# Sequence variants of a minibinder against a Chloroflexota RNase H type-1 domain-containing protein

Target sequence: MMTLLLLQVDGTPGTMPRGIAGLGIVVRSATGAVLAWSCERAPAMSNNEAEYQAVIAGLMFVIRHYPGSRVRCLTDSRIVVDQLAGRHAVRAAVLQPLHMRAQELVRQHGRVTFLAIPRELNRLADALAWEALDGRDWLACAVNRHHAM

Starting binder, 91 residues: MKNIFIAIRVEDAKDPEKFSGIVFFDLIAEDGVSEEEVRKKVTDLFEKFGYKIKKMTVSDLDEGDDASPYSRVFYNSSDEELKAFLDSLLA

Backbone model:
């Protein structure tokens, strides 16, 4: 059974990056209802690295909590979308392992597609990414506030 | 035919505090339909029923990304069917 999920992600290195990005993850039904959310941290030195880390974390989240789903991944990074869709090459050496990891997760999960959306429509994922950077560990990441199913 | 993903920020036209939200849905359209025509059709639909669109993205779906079950409501639908569709999205 292939339930369509919208997976919104956002990654930010913050205003003063020190090699860490905040990652926001929102899982929605096909019509936009929020089913689950998470905020996380990952290594990143740039916006593009942070965006890839957010895709990776989002895919790992749906692999764990929504196996067998069809995923339409939404991000405000057109570069990442174009690279993951195979429309543009990944020339930056630092992005190549992140791209390979994202593609491995796509293959593992199965039905995954990517679309770029304006940041104005990605505000919840952006807010979660900032919360991951600004909150304390006990405060920032209500990991898995929704039971799977 | 082509499948189109719509993402919008929408408000009650008279009172944004009564309703404001983000809505996603798919459309099925003839291959020759332009993005501008889609934007106008969607905008006209929401305005007809008392909503204002604040931001909209219109994205053609790749061949492997089938439209959701809700996409068929817009194709040759009556006003009553369209109102029911909007109510289900905005509930």
């Amino acid at each position: 059974m292939m339930t369509l999920l919208l997976l919104q992600v956002d990654g930010t290195p913050g205003t003063m990056p020190r090699g860490i990005a905040g990652l926001g993850i929102v899982v929605r039904s096909a019509t936009g209802a929020v089913l689950a959310w998470s905020c996380e941290r990952a290594p990143a030195m740039s916006n593009n690295e942070a965006e890839y880390q957010a895709v990776i974390a989002g895919l790992m989240f749906v692999i764990r909590h929504y196996p067998g789903s069809r995923v339409r991944c939404l991000t405000d990074s057109r570069i990442v979308v174009d690279q993951l869709a195979g429309r543009h090459a990944v020339r930056a050496a630092v992005l190549q392992p992140l791209h390979m990891r994202a593609q491995e997760l796509v293959r593992q999960h199965g039905r995954v597609t990517f679309l770029a959306i304006p940041r104005e429509l990605n505000r919840l994922a952006d807010a979660l990414a900032w919360e991951a950077l600004d909150g304390r560990d006990w405060l920032a990441c209500a990991v898995n506030r929704h039971h799977a199913m | 035919m082509k499948n189109i993903f719509i993402a919008i920020r929408v408000e009650d036209a008279k009172d944004p505090e009564k309703f404001s939200g983000i809505v996603f849905f798919d459309l099925i359209a003839e291959d020759g339909v332009s993005e501008e025509e889609v934007r106008k059709k969607v905008t006209d639909l929401f305005e007809k029923f008392g909503y204002k669109i604040k931001k909209m993205t219109v994205s053609d779906l790749d061949e492997g990304d089938d439209a959701s079950p809700y996409s068929r409501v817009f194709y040759n639908s009556s006003d009553e069917e369209l109102k029911a569709f909007l109510d289900s999205l905005l509930a």

The site on this RNase H type-1 domain-containing protein centres on strands that carry the hydrophobic residues Leu6, Leu74, Leu115 and Ile117. Around them lie the target's Ala30–Gly32 loop, Pro118, the helical residues Glu120, Leu121 and Arg123, and further positive charges at Arg28, Arg70 and Arg72. The binder faces this surface mainly with three strands and a long loop.

All structures and outcomes are computed rather than measured, with each change judged by how a prediction rates the interface. Each variant is built on, and compared with, the parent sequence, meaning the best design up to that point.

## 1. p.Ala7Leu and p.Arg9Leu

The variant with p.Ala7Leu and p.Arg9Leu, both in the binder's first strand, scores below the parent sequence. In the parent, Ala7 grazes target Leu121 and Arg9 sits near the like charge of target Arg123. Leucine removes that repulsion, yet the variant has no reliable modelled pose. Added bulk at position 7 may outweigh any relief.

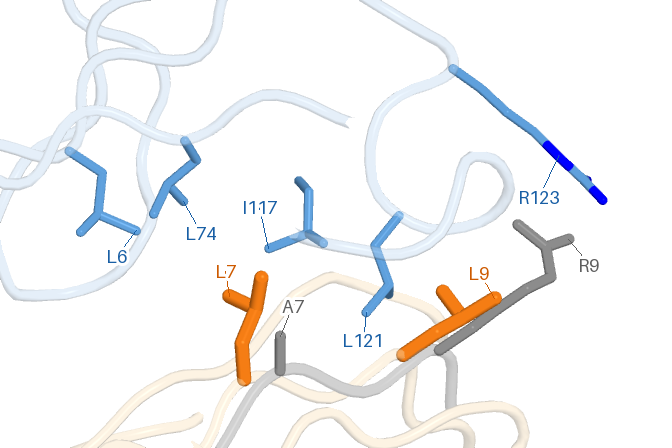
Changes p.Ala7Leu and p.Arg9Leu, with old side chains gray, new ones orange, and target residues including Ile117, Leu121 and Arg123 blue. These views use one predicted model apiece and draw its polar contacts as dashes; the discussion ignores those that don't recur across predictions.

## 2. p.Phe24Gln

On its own, p.Phe24Gln scores below the parent. From the binder's second strand, Phe24 rests against target Leu6, Arg28, Thr31, Gly32 and Leu74. With glutamine, the binder cannot be placed with confidence. A flexible, polar amide is probably a poor substitute for a flat ring over these leucines.

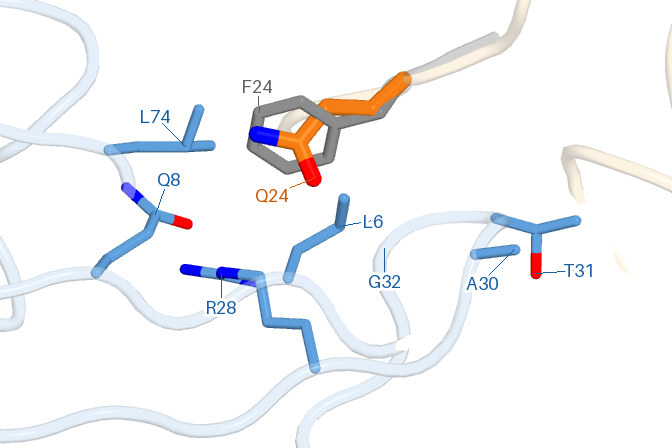
Change p.Phe24Gln beside target Leu6, Arg28, Thr31 and Leu74.

## 3. p.Phe5Val and p.Ser68Ile

Together, p.Phe5Val and p.Ser68Ile score below the parent. The binder's first-strand Phe5 covers target Leu6, Arg72, Leu74 and Leu115, while its loop residue Ser68 only brushes target Leu4 and Ala30. The variant's pose is uncertain. Valine may be too short to span the patch, though the two effects are not separated.

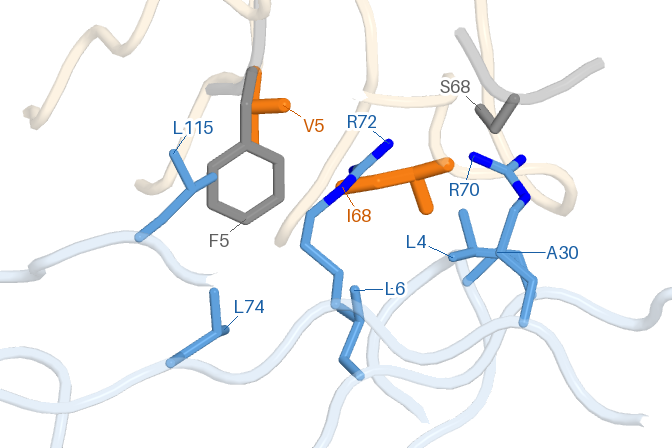
Changes p.Phe5Val and p.Ser68Ile, overlaid on the parent's pose, with target Leu4, Leu6, Leu74 and Leu115.

## 4. p.Phe24Gly and p.Ser68Asn

Combining p.Phe24Gly with p.Ser68Asn gives a variant that scores below the parent. No dependable pose emerges. Glycine removes the ring that covers target Leu6 and Leu74 and may also loosen the binder's strand, a likelier cause than the polar exchange at peripheral position 68.

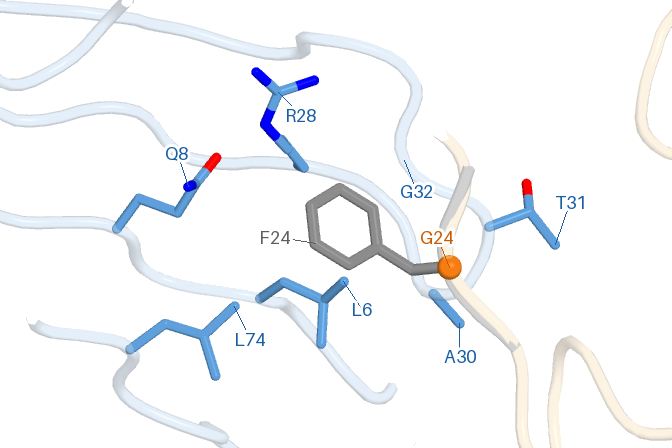
Change p.Phe24Gly, overlaid on the parent's pose, with target Leu6, Arg28 and Leu74.

## 5. p.Phe24Thr and p.Leu61Thr

The pair p.Phe24Thr and p.Leu61Thr scores below the parent. Small, partly polar side chains replace both the binder's ring and its loop leucine, which leans on target Arg72. The prediction settles on no trustworthy arrangement, plausibly because less nonpolar surface is available to bury.

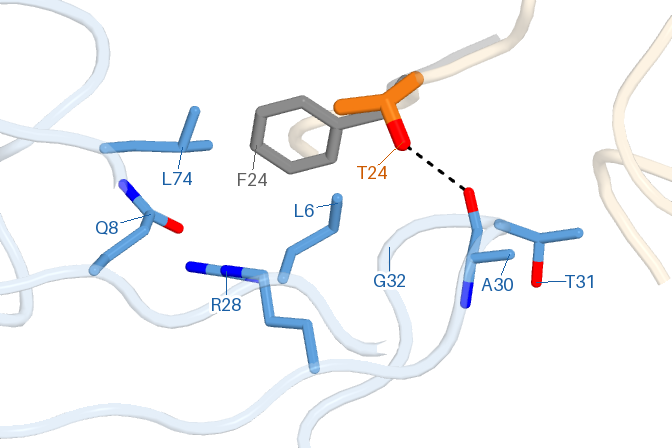
Change p.Phe24Thr with target Leu6, Arg28, Thr31 and Leu74.

## 6. p.Arg9Asp and p.Thr57Ala

With p.Arg9Asp and p.Thr57Ala, the variant scores far above the parent, and both changes are carried forward. Binder Asp9 forms a salt bridge with target Arg123, turning a repulsion into an attraction. In the binder's third strand, Ala57 lies against target Pro118 as threonine does. The charge reversal is the more evident explanation, but neither change is tested alone.

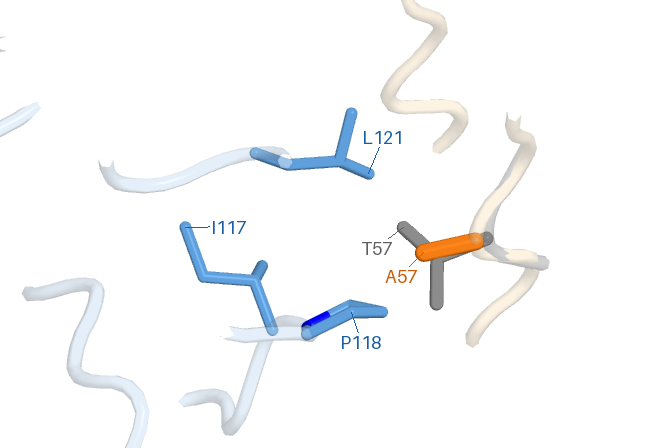
Change p.Thr57Ala near target Ile117, Pro118 and Leu121.

## 7. p.Ile22Val and p.Asp65Asn

A variant carrying p.Ile22Val and p.Asp65Asn scores below the new parent sequence. Shortening second-strand Ile22 keeps its contact with target Leu121 but loses Arg123. In the binder loop, Asp65 forms salt bridges with target Arg70 and Arg72 and a hydrogen bond to Thr113, whereas neutral Asn65 hardly reaches Arg70. Either loss could account for the drop.

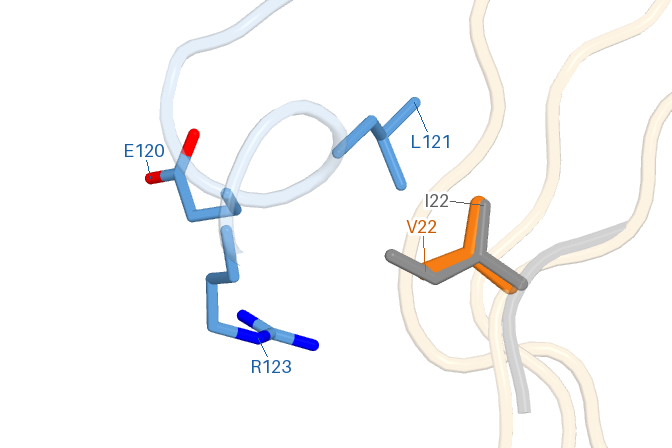
Change p.Ile22Val near target Glu120, Leu121 and Arg123.

## 8. p.Ala57Gly and p.Asp65Arg

Changes p.Ala57Gly and p.Asp65Arg score above the parent and are both kept. Locally, contacts shrink: Gly57 only skims target Pro118 and Leu121, and Arg65 gives up the aspartate's salt bridges without finding a steady partner. Elsewhere, binder Asp9 gains contact with target Leu121, and binder Phe24 gains packing and a backbone-to-backbone hydrogen bond with target Thr31, which binder Tyr70 leaves. The sheet may be settling more closely onto the target.

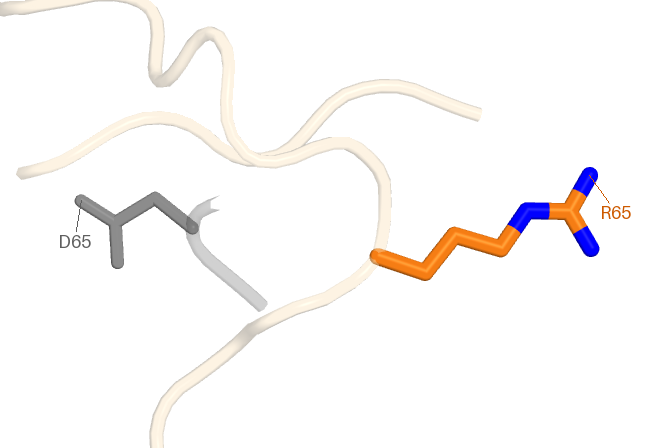
Change p.Asp65Arg, with the old binder overlaid on the new pose and no target residue near enough to draw.

## 9. p.Phe24Ala and p.Gly57Glu

The combination of p.Phe24Ala and p.Gly57Glu scores far below the parent. The pose shifts, and neither new residue holds a stable target contact. Binder Asp9 also leaves target Leu121, and binder Glu63 leaves target Thr113. Losing the ring and placing a charge beside nonpolar target Pro118 could each contribute.

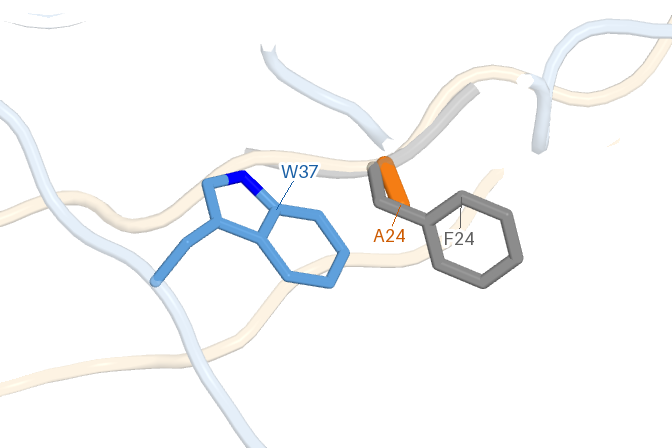
Change p.Phe24Ala with target Trp37, the old binder overlaid on the new pose.

## 10. p.Phe5Ile and p.Asp9Tyr

Introduced together, p.Phe5Ile and p.Asp9Tyr score far below the parent. The modelled placement is too uncertain to read new contacts from. Isoleucine is hydrophobic but lacks the broad face that Phe5 lays across the target leucines, and tyrosine cannot form the salt bridge with target Arg123. Both losses may matter.

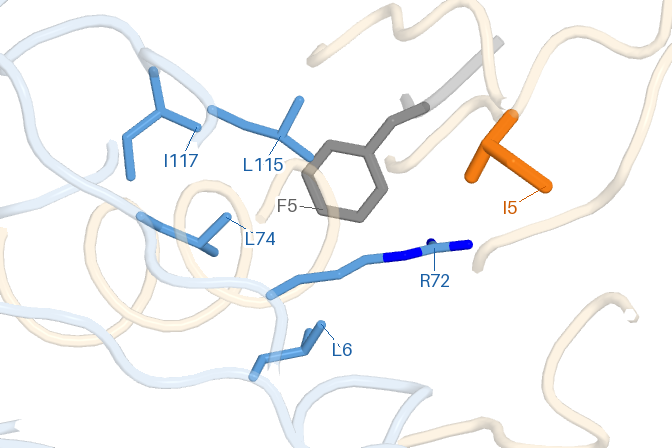
Change p.Phe5Ile, overlaid on the parent's pose, with target Leu6, Arg72, Leu74 and Leu115.

## 11. p.Gly57Ala

The single change p.Gly57Ala scores far below the parent. The restored methyl group meets target Pro118, but binder Asp9 loses target Leu121, and binder Phe24 loses its packing and hydrogen bond with target Thr31. Binder Tyr70 moves against target Ala30 and Thr31. This largely undoes the rearrangement in variant 8, suggesting that glycine rather than Arg65 drives that gain, and that even a methyl group acts as a wedge here.

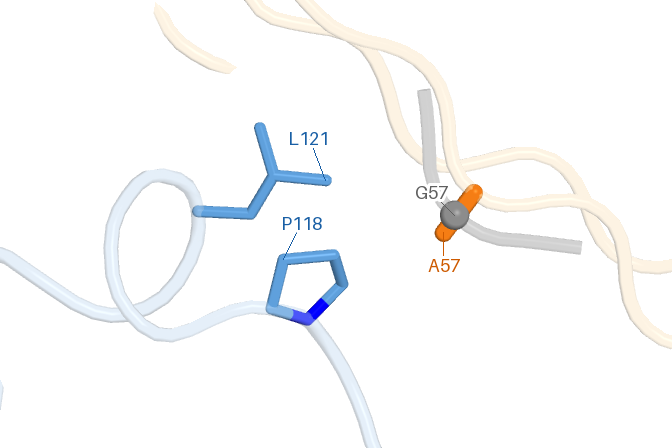
Change p.Gly57Ala beside target Pro118 and Leu121.

## 12. p.Ala7Val

With p.Ala7Val alone, the design scores far below the parent. Valine presses on target Ile117 and Leu121, which alanine scarcely reaches. Meanwhile, binder Phe5 loses target Arg72, and binder Phe24 loses its hold on target Thr31. The extra local packing appears to prop the surfaces apart, which also fits the leucine in variant 1.

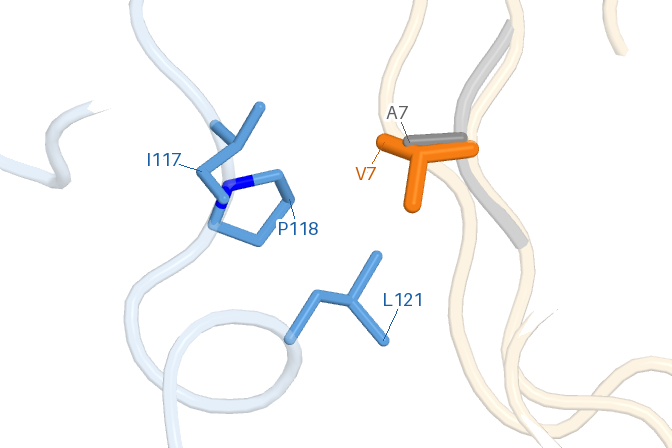
Change p.Ala7Val beside target Ile117, Pro118 and Leu121.

## 13. p.Ser59Trp and p.Ala67Tyr

The variant bearing p.Ser59Trp and p.Ala67Tyr scores far below the parent. Third-strand Ser59 hydrogen-bonds to the backbone of target Ala116, and tryptophan trades this for packing against target Leu115, Ile117 and Pro118. In the binder loop, Tyr67 lacks the backbone hydrogen bond that Ala67 makes to target Arg70. Binder Phe24 also parts from target Thr31, so bulk may again disturb the fit.

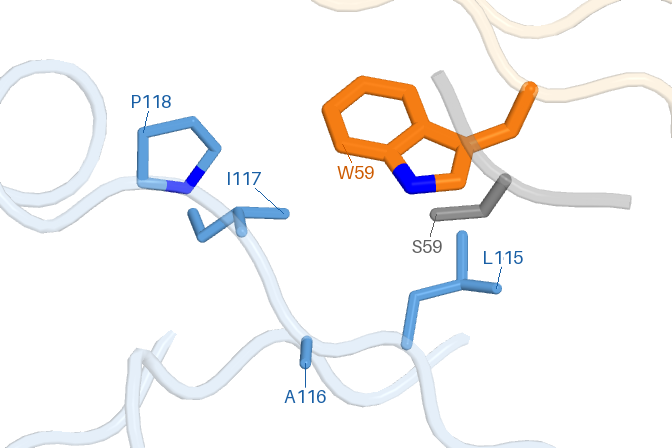
Change p.Ser59Trp with target Leu115, Ala116, Ile117 and Pro118.

## 14. p.Phe24Ile and p.Asp66Asn

Paired, p.Phe24Ile and p.Asp66Asn score far below the parent. No convincing pose is found. In the parent, loop residue Asp66 makes a salt bridge with target Arg111 and a backbone hydrogen bond to target Arg70. Asparagine removes the charge, while branched isoleucine probably cannot reproduce the ring's fit at position 24.

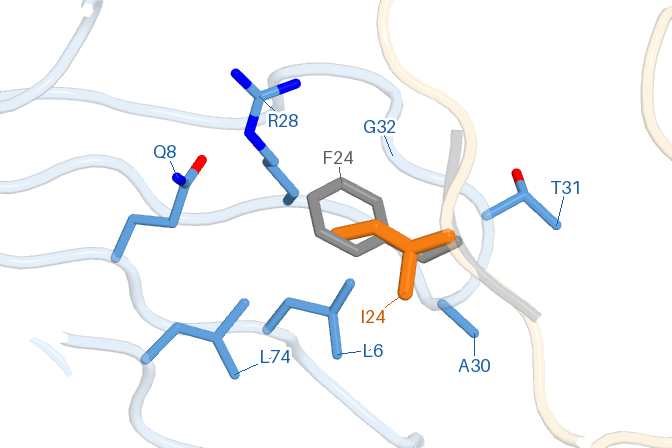
Change p.Phe24Ile, overlaid on the parent's pose, with target Leu6, Arg28 and Leu74.

## 15. p.Phe24Met and p.Ser59Ile

After p.Phe24Met and p.Ser59Ile, the design scores far below the parent. Methionine keeps target Leu6, Arg28 and Leu74 and adds Gln8, but loses the target loop at Thr31 and Gly32. Binder Ile59 touches target Leu115 in place of serine's hydrogen bond to Ala116. Hydrophobic contact seems not to compensate for the lost bonds to the target backbone.

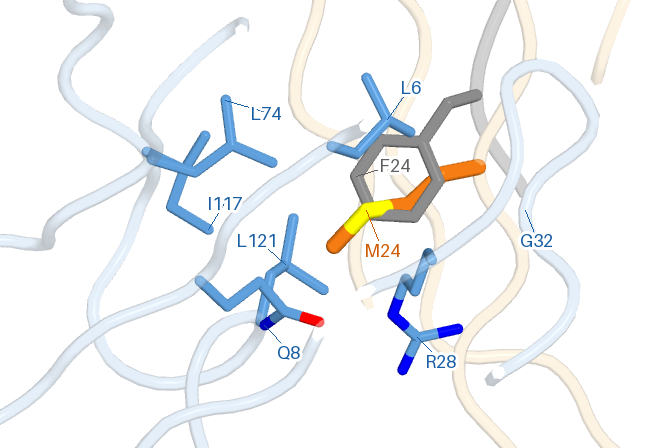
Change p.Phe24Met with target Leu6, Gln8, Arg28 and Leu74.

## 16. p.Phe24Ile and p.Gly57Thr

Changes p.Phe24Ile and p.Gly57Thr together score far below the parent. The complex is not predicted reliably. This variant removes the binder's ring and adds a branched side chain facing target Pro118, where even alanine is disfavored, so both changes are plausible causes.

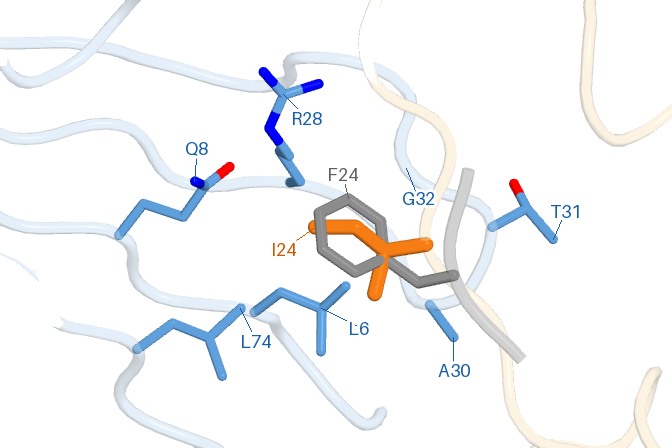
Change p.Phe24Ile near target Leu6, Thr31, Gly32 and Leu74.

## 17. p.Asp66Gln and p.Leu89Ser

The variant with p.Asp66Gln and p.Leu89Ser scores far below the parent. Gln66 lies against target Arg70 and Thr113 but lacks the salt bridge to Arg111. In the binder's second helix, Ser89 gives up leucine's contact with target Thr31, and binder Phe24 loses its hydrogen bond to that same residue. Leu89 may help seat this target loop, though its effect is not isolated.

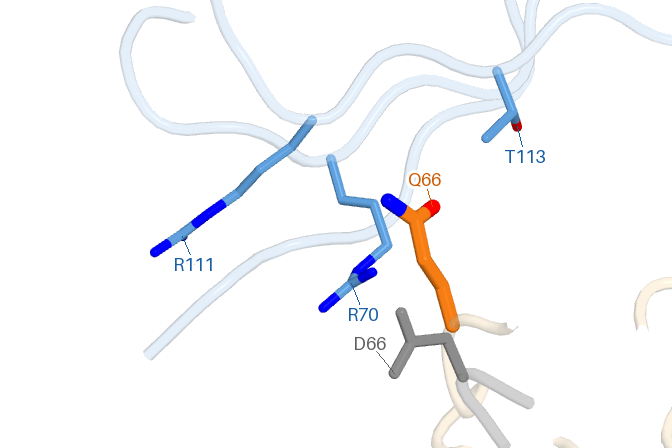
Change p.Asp66Gln with target Arg70, Arg111 and Thr113.

## 18. p.Ser59Thr and p.Asp66Ser

Combined, p.Ser59Thr and p.Asp66Ser score below the parent. Despite keeping a hydroxyl, Thr59 loses the hydrogen bond to target Ala116, and Ser66 holds neither target Arg70 nor Arg111. Binder Tyr70 gains contact with target Thr31, apparently too little to offset the missing polar interactions.

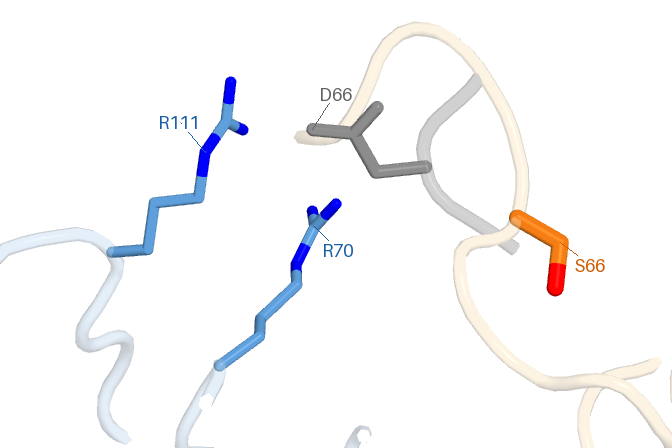
Change p.Asp66Ser with target Arg70 and Arg111.

## 19. p.Tyr70Glu

By itself, p.Tyr70Glu scores above the parent and is retained. This binder loop position has only glancing contacts, with target Met1 as tyrosine and target Thr31 as glutamate. Binder Asp9 loses target Leu121 and binder Glu63 loses target Thr113, so the contacts do not explain the gain. A negative charge may simply suit the arginine-rich surroundings.

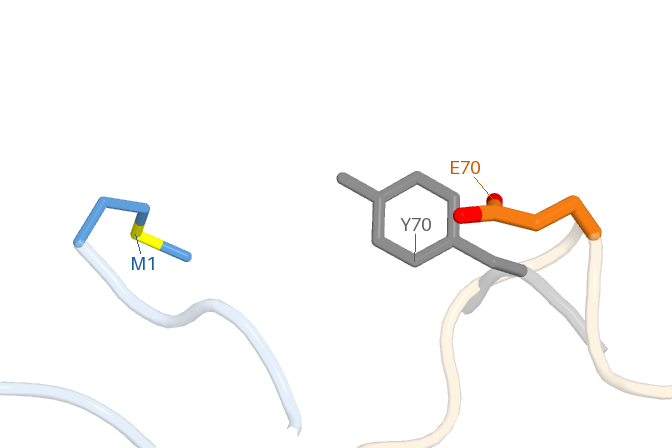
Change p.Tyr70Glu with target Met1.

## The resulting design and what the target asks of a binder

Best sequence overall: MKNIFIAIDVEDAKDPEKFSGIVFFDLIAEDGVSEEEVRKKVTDLFEKFGYKIKKMGVSDLDEGRDASPESRVFYNSSDEELKAFLDSLLA

This design carries p.Arg9Asp, p.Thr57Gly, p.Asp65Arg and p.Tyr70Glu. It scores far above the starting binder, and its interface is predicted with confidence.

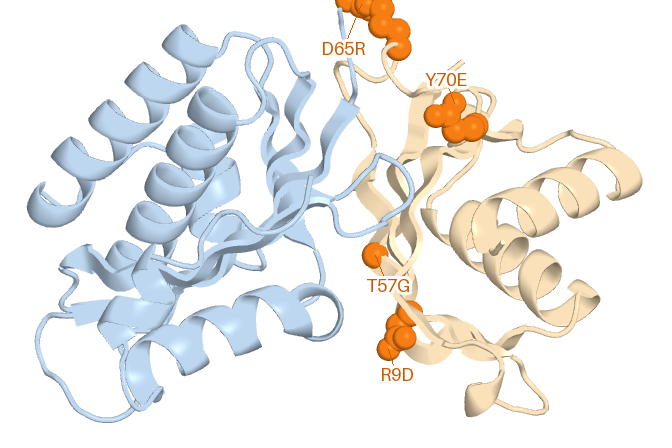
The whole final complex, with the target pale blue, the binder pale orange and side chains that differ from the start as orange spheres.

The predictions favor phenylalanines at binder positions 5 and 24, covering the target's Leu6, Leu74 and Leu115 patch. The evidence is firmer for Phe24, whose backbone also bonds to target Thr31, because Phe5 is only ever changed alongside another residue. Around this core, the favored design pairs opposite charges: binder Asp9 with target Arg123, binder Asp26 with target Arg72, and binder Lys55 with target Glu120. Binder Ile22, Leu61 and Leu89 add nonpolar contact with target Leu121, Leu115 and Thr31, respectively.

Facing target Ile117, Pro118 and Leu121, the predictions favor very small residues, namely alanine at binder position 7 and glycine at 57. They also prefer glutamate to tyrosine at 70 and, on the weaker evidence of paired changes, keeping Ser59 and Asp66. They argue against replacing either ring, probably against a positive charge opposite target Arg123, and against added bulk at 7 or 57, which gains a local contact while the modelled interface loses others farther away.